Engineer: The target is the protein component of ribonuclease P from Clostridia.

Target sequence: MPDVAQGLVLMLPERIRLRKSKEFQRVYLDGKAFYGKFITLRVLSRGDLDDTRFGFAPSRKIRRAVDRNLVKRRYREICRKCYPFLKSGYDVVVNIKESAVTATFAELRDDFYGLLKRAGLFLTS

Starting binder: MKEEYKELAKEAVEKQDLELFMEIIVEYASDEGFSNDEIEAIENKVKELYKKDPLGAFESTLKELEQ

Predicted structure:
């Protein structure tokens, strides 16, 4: 039972997942891109007070399903851990580069946090 | 342009897949040594062309990158 519950903790709640293709496309068209070592972060302010939503899109160059699932799970966990400290009202697409497959968790986390900071998404103290 | 990028770009054009196209453009430009500012400029151009002419935006961008 604890192992199943911990497995579920690695998933983002449905309300903070960016799921519809139309909403993805709007982020690409109207959002601002921030280019990192392992990801490109695309950020769109919706102009409302609803939860910020994340979509994770592994590169088509990541051919193996196991690798695509690995990088998505690692970024979802990284996102889950920092999510309480983020502003609401944004749609964010995370394009995951092929190089992310062989990076350490810490390298992925630091790159992601750095881009979130540059995008102004952290709540300031 | 490397063969893998050519095949993915062709797929993006055929399917009119903006997300795939922008992913490939960024990865290609990065591999060719473009700066982040140059990559951002390319993406902004693609977005503006796509809003006006989705069918032609991809082909125009590919022609410019191959120069």
């Amino acid at each position: 039972m604890p192992d199943v519950a911990q497995g579920l903790v690695l998933m983002l709640p449905e309300r903070i997942r960016l799921r519809k293709s139309k909403e993805f496309q709007r982020v690409y068209l109207d959002g601002k891109a921030f280019y990192g070592k392992f990801i490109t972060l695309r950020v769109l302010s919706r102009g409302d007070l609803d939860d910020t939503r994340f979509g994770f899109a592994p590169s088509r160059k990541i051919r193996r399903a196991v690798d695509r699932n690995l990088v998505k799970r690692r970024y979802r966990e990284i996102c889950r851990k920092c999510y309480p400290f983020l502003k609401s009202g944004y749609d964010v697409v995370v394009n995951i580069k092929e190089s992310a497959v062989t990076a350490t968790f810490a390298e992925l986390r630091d790159d992601f946090y750095g881009l979130l900071k540059r995008a102004g998404l952290f709540l300031t103290s | 342009m490397k063969e893998e990028y050519k095949e993915l770009a062709k797929e993006a054009v055929e399917k009119q897949d903006l997300e795939l196209f922008m992913e490939i453009i960024v990865e290609y430009a990065s591999d060719e040594g473009f700066s982040n500012d140059e990559i951002e400029a390319i993406e902004n151009k693609v977005k503006e062309l796509y809003k006006k002419d989705p069918l032609g935006a991809f082909e125009s961008t590919l022609k410019e990158l191959e120069q």

How does the binder sit?

Analyst: All structures and binding effects here are computed, not measured. The binder's first helix meets the target's basic loop at R60, K61 and R63. Its second helix lies against target F24, Q25, Y28 and L29 and reaches S59, while its third covers target Y35, with salt bridges to K32 and R42.

Engineer: Take L8E+E40Y+K47E. Binder L8 rests on target R60, E40 pairs with target K32 and touches Y35, and K47 contacts target L29 and the G31 backbone.

Analyst: Predicted affinity falls sharply. No reliable pose emerges, so the new contacts are unknown. Giving up nonpolar packing and a salt bridge together may be too costly. The starting design stays as the reference, our best so far.

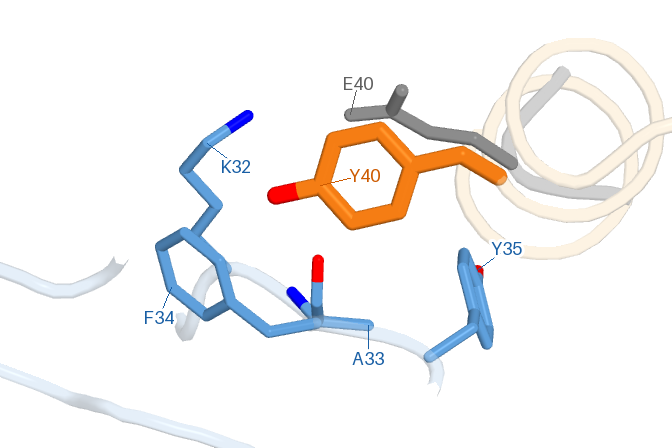
E40Y laid onto the starting pose near target K32 and Y35, with the old side chain gray, the new one orange and target residues blue. Dashes in these pictures mark polar contacts in a single prediction; the text counts only contacts that most of the models share.

Engineer: What about E11Y+L20D? Both binder positions meet target R60, E11 through a salt bridge and L20 through packing.

Analyst: This mutant is expected to be a much weaker binder. Y11 lies against R60 and D20 takes over the salt bridge. Perhaps the arginine prefers the original arrangement, or aspartate unsettles the binder's helix packing.

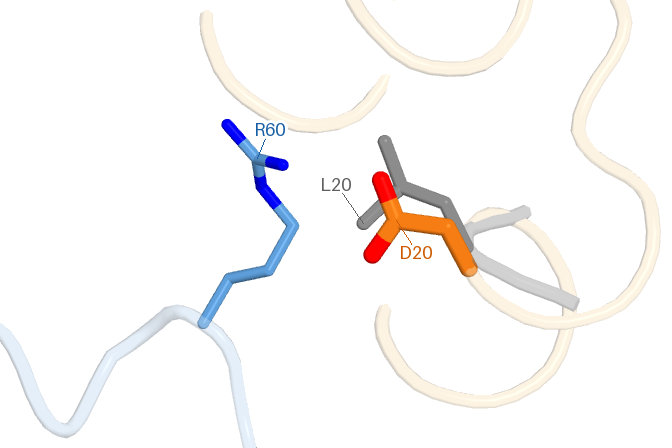
L20D beside target R60.

Engineer: In V26A+I39K+E43A, all the old side chains touch target Y35. Binder E43 also hydrogen-bonds to it and pairs with target R42.

Analyst: The modelled interaction gets far weaker. Binder K39 still reaches Y35, but A26 only grazes target R42, A43 has no lasting contact, and E40 loses its partners. The alanines are probably too short to enclose the tyrosine, though the mutations share the blame.

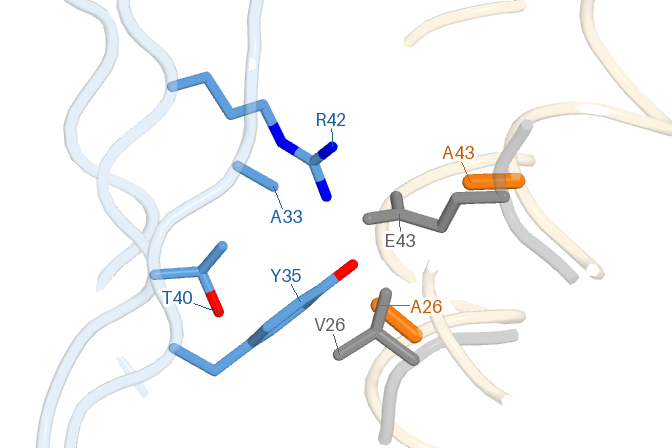
E43A and V26A near target Y35, T40 and R42.

Engineer: And E23Q+T61V? Binder E23 hydrogen-bonds to target S59 and the R60 backbone, while T61, in the fourth helix, has no steady target contact.

Analyst: Predicted affinity rises, and this becomes the reference. Binder Q23 hydrogen-bonds to target Y28 and rests against N95, while V61 stays off the interface. A neutral amide may be easier to bury than a carboxylate, or valine may improve the binder's own packing.

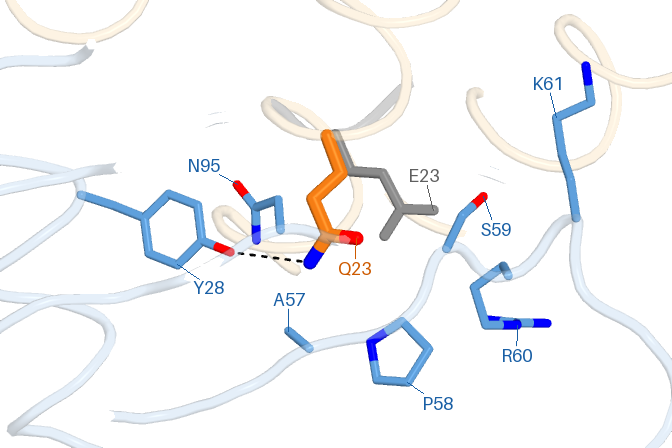
E23Q among target Y28, S59, R60 and N95.

Engineer: Consider E19K+E43M+Y50L. Binder E19 lies on target F24 and Y28, E43 holds target Y35 and R42, and Y50 hydrogen-bonds to target Q25 and touches L29.

Analyst: It ranks far worse, with no dependable pose to inspect. Methionine and leucine cannot reproduce those polar contacts, and swapping acid for base plausibly adds repulsion from this positively charged target.

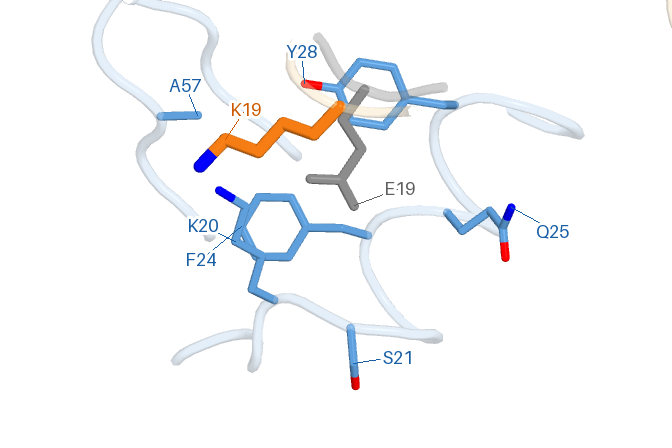
E19K laid onto the reference pose near target F24, Q25 and Y28.

Engineer: How about M22F+S30Q+F58M? Binder M22 sits on target Y28, S30 just brushes target K97, and F58 makes no steady target contact.

Analyst: The combination is expected to enhance affinity and becomes the reference, retaining E23Q+T61V. Binder F22 packs against Y28, Q30 hydrogen-bonds to K97, and M58 remains off the interface. Aromatic packing and glutamine's longer reach may outweigh losses elsewhere, including the salt bridges from binder D31 and K51 to target K61 and D30, respectively. No mutation can be credited alone.

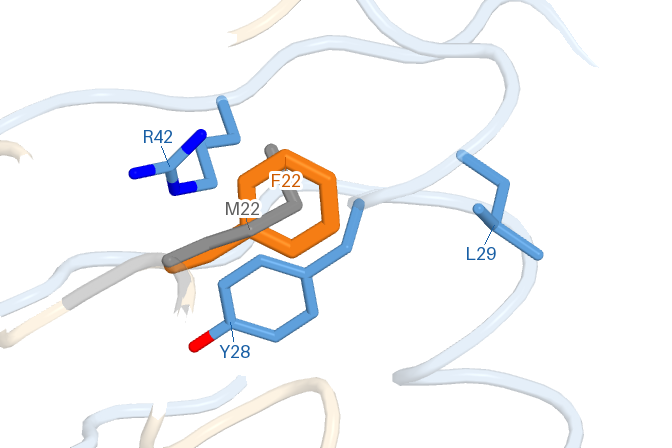
M22F near target Y28, L29 and R42.

Engineer: Next is K10R+E19Q+E59K. Of these binder residues, only E19 steadily touches the target, at F24 and Y28.

Analyst: The modelled interaction gets weaker. Binder Q19 keeps that packing and R10 and K59 stay clear, but Y50 loses its hydrogen bond to target Q25. Added positive charge may be unfavorable against a basic protein, even at a distance.

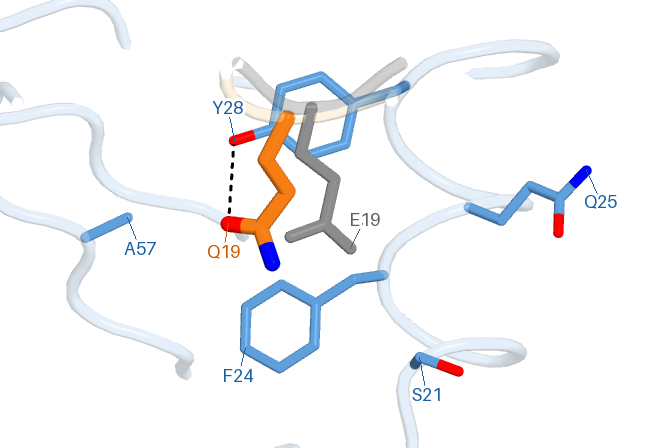
E19Q near target F24, Q25 and Y28.

Engineer: Suppose we pair E19Q+K47R. Binder E19 covers the same aromatic rings, and K47 touches target L29 and hydrogen-bonds to the G31 backbone.

Analyst: Predicted affinity is about unchanged, so the reference stays. Binder Q19 preserves the packing. R47 keeps target L29 and shifts its hydrogen bond to the Y28 backbone, but approaches the like-charged R42. That looks like an even trade.

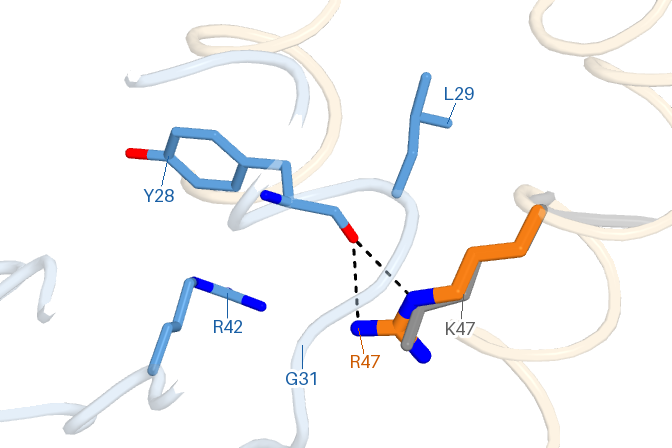
K47R near target Y28, L29, G31 and R42.

Engineer: E19Q+N36D+K47R also changes binder N36, which leans on target Y35. Does that matter?

Analyst: This mutant ranks about level with the reference. Binder D36 still leans on Y35, and Q19 and R47 behave as before. Aspartate closely matches asparagine in shape, which may be all this contact needs.

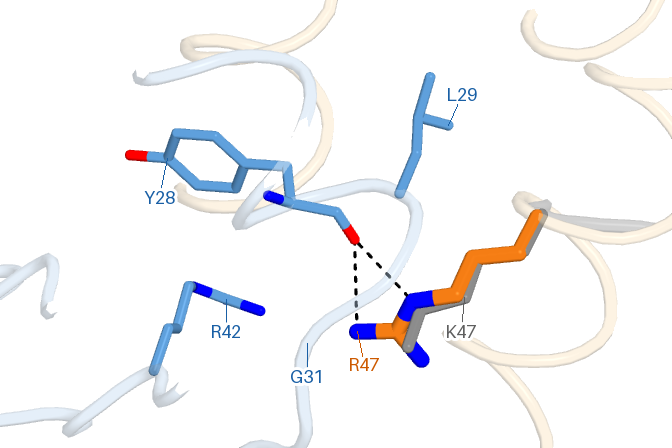
K47R beside target Y28, L29, G31 and R42.

Engineer: Then N36D+E59K, changing that Y35 neighbor and the binder's noncontacting E59?

Analyst: The pair is expected to reduce affinity. Binder D36 keeps Y35 and K59 finds no partner, while Q23 slips off target N95. Both mutants carrying E59K rank worse, which points toward the charge reversal, perhaps through long-range repulsion or an effect on the fold.

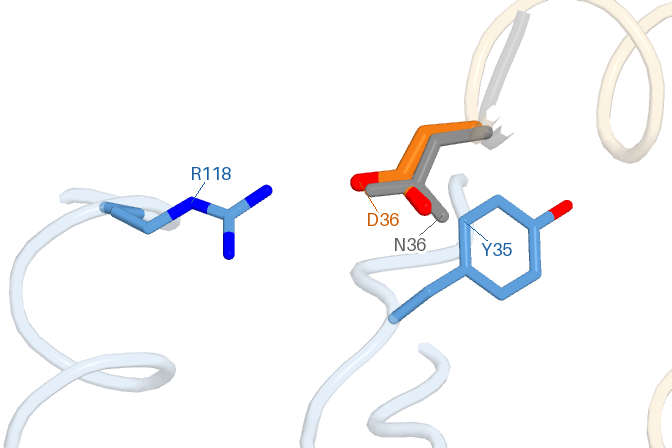
N36D with target Y35 and R118.

Engineer: What of N36D+V46L? Binder N36 touches target Y35, while V46, in the third helix, has no steady target contact.

Analyst: The modelled interaction holds roughly steady. Binder D36 stays on Y35, L46 remains off the interface, and F22 gains contact with target R42. The larger side chain seems to fit without a net benefit.

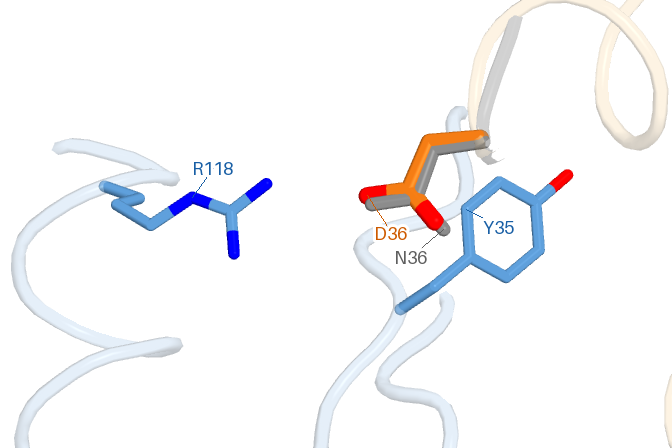
N36D near target Y35 and R118.

Engineer: And N36D+K47R, where the old residues meet target Y35, and L29 and G31, respectively?

Analyst: Again, predicted affinity barely moves. Binder D36 and R47 repeat their earlier contacts, and K51 regains its salt bridge with target D30. That bridge apparently adds little here.

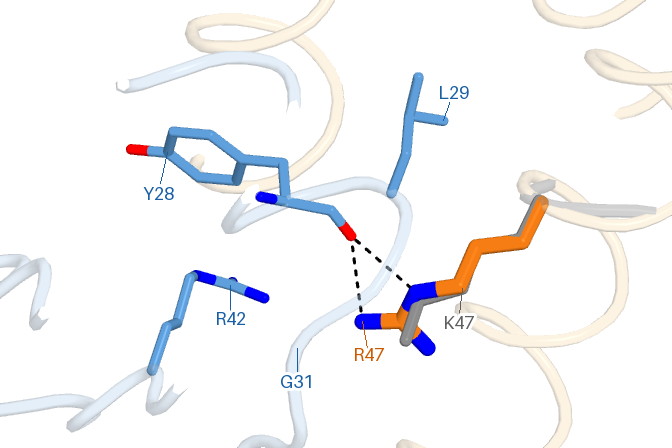
K47R with target Y28, L29, G31 and R42.

Engineer: N36D+A57G changes the Y35 neighbor plus binder A57, a fourth-helix residue with no steady target contact. How does it fare?

Analyst: It is expected to be a weaker binder. The contacts don't explain why: binder D36 keeps Y35, G57 touches no target residue, and the K51 bridge returns. Since N36D is tolerated elsewhere, I suspect glycine's flexibility loosens the helix.

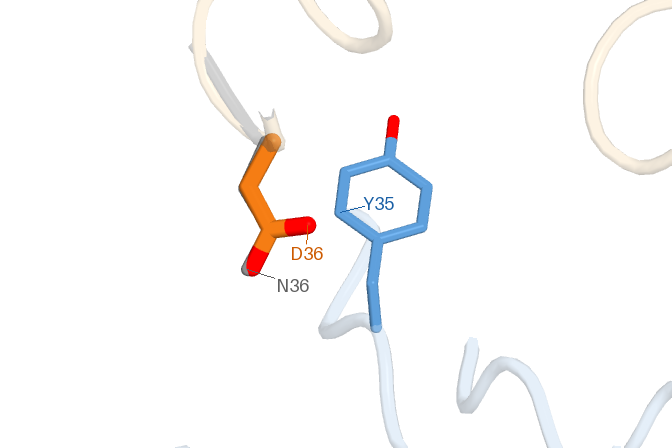
N36D against target Y35.

Engineer: What about E19Q+N36D+A57G, which also alters the binder residue lying on target F24 and Y28?

Analyst: This also ranks worse than the reference. Binder Q19 and D36 keep their packing, and Q23 gains a hydrogen bond to the backbone of the target's own A57. The binder's glycine again seems the likeliest cause.

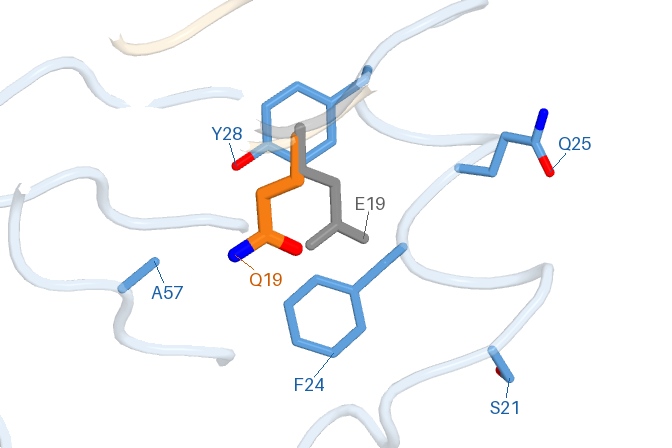
E19Q beside target F24, Q25 and Y28.

Engineer: E19D+E27S shortens two binder side chains. E19 lies on target F24 and Y28, and E27 hydrogen-bonds to target S59.

Analyst: Predicted affinity drops steeply. Binder D19 hydrogen-bonds to target Y28 and N95 but leaves F24, S27 has no stable contact, and Y50 loses its bond to target Q25. Since glutamine is tolerated at 19, length may matter more than charge there, although losing the S59 bond could equally be responsible.

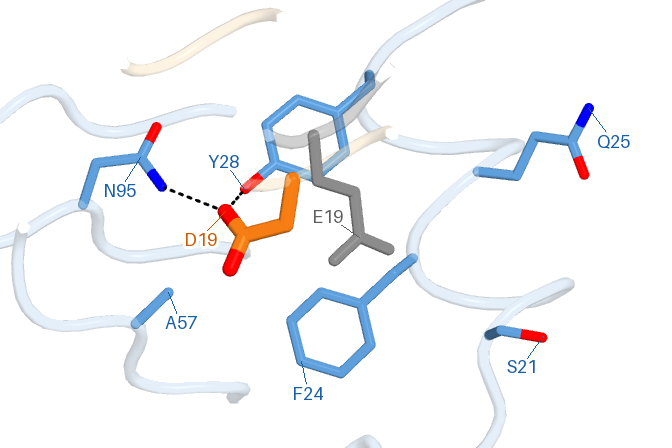
E19D among target F24, Y28 and N95.

Engineer: Take E19Q+D37E+K47R. Binder E19 meets target F24 and Y28, K47 meets target L29 and G31, and D37 has no steady partner.

Analyst: No real change in affinity is expected. Binder Q19 and R47 make their familiar contacts, and E37 stays clear of the target. Exchanging acids outside the interface seems to matter little.

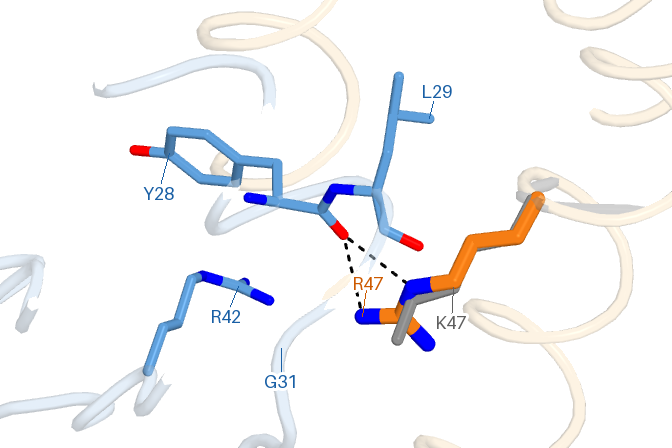
K47R among target Y28, L29, G31 and R42.

Engineer: How does E4S+Q30E do? Binder E4 rests on target K61 and pairs with R63, while Q30 hydrogen-bonds to target K97.

Analyst: The modelled interaction gets much weaker. Binder E30 forms a salt bridge with K97, but S4 loses hold of the loop and Q23 leaves target N95. The new bridge may not compensate for the lost anchor, or may itself suit the site less than the amide does.

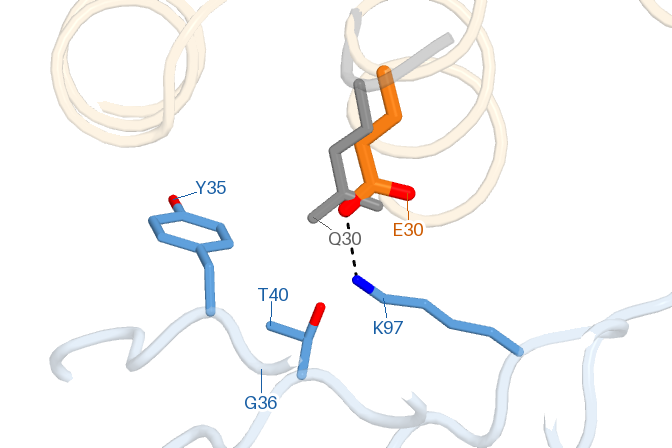
Q30E near target Y35, T40 and K97.

Engineer: And E4R+E40I? Binder E4 holds target K61 and R63, and E40 pairs with target K32.

Analyst: Predicted affinity falls. Binder R4 packs along K61 and R63 and hydrogen-bonds to the K61 backbone, but puts positive charge beside R63. I40 touches target Y35 in place of the K32 bridge. The added packing probably cannot repay the lost charge pairing.

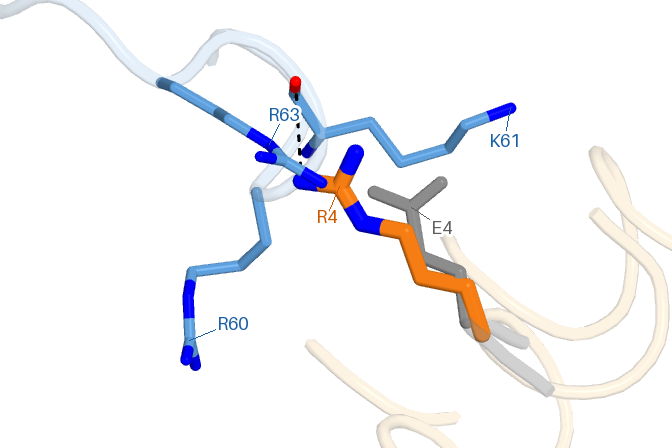
E4R beside target R60, K61 and R63.

Engineer: Which design comes out best overall?

Analyst: The reference carrying M22F+E23Q+S30Q+F58M+T61V. It ranks better than the start and has a confidently predicted interface, in which binder Q23 still rests on target N95 but no longer shows the Y28 hydrogen bond.

Final binder: MKEEYKELAKEAVEKQDLELFFQIIVEYAQDEGFSNDEIEAIENKVKELYKKDPLGAMESVLKELEQ

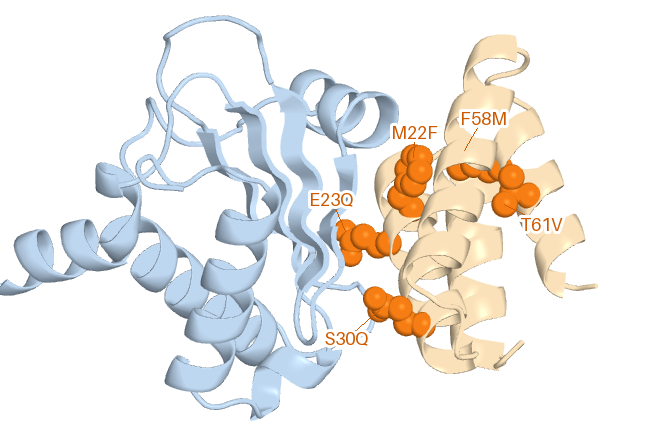
The final complex, with the target pale blue, the binder pale orange and side chains that differ from the start as orange spheres.

Engineer: So what does this target want from a binder?

Analyst: The predictions favor acids facing its basic residues: binder E4, E11, E40 and E43 opposite target R63, R60, K32 and R42, respectively. They also favor packing, with binder Y5 on target K61, L8 and L20 on target R60, and V26 and I39 around target Y35. The target helix suits binder L18 and Y50 near Q25 and L29, and F22 on Y28. Binder Q23, E27 and Q30 supply long polar side chains for target N95, S59 and K97.

The binder appears to tolerate glutamate or glutamine at 19, asparagine or aspartate at 36, and lysine or arginine at 47. Because mutations come in groups, these preferences are inferences. The predictions argue against shortening contact residues, replacing packing leucines with acids, turning acids into bases, and putting glycine in the fourth helix.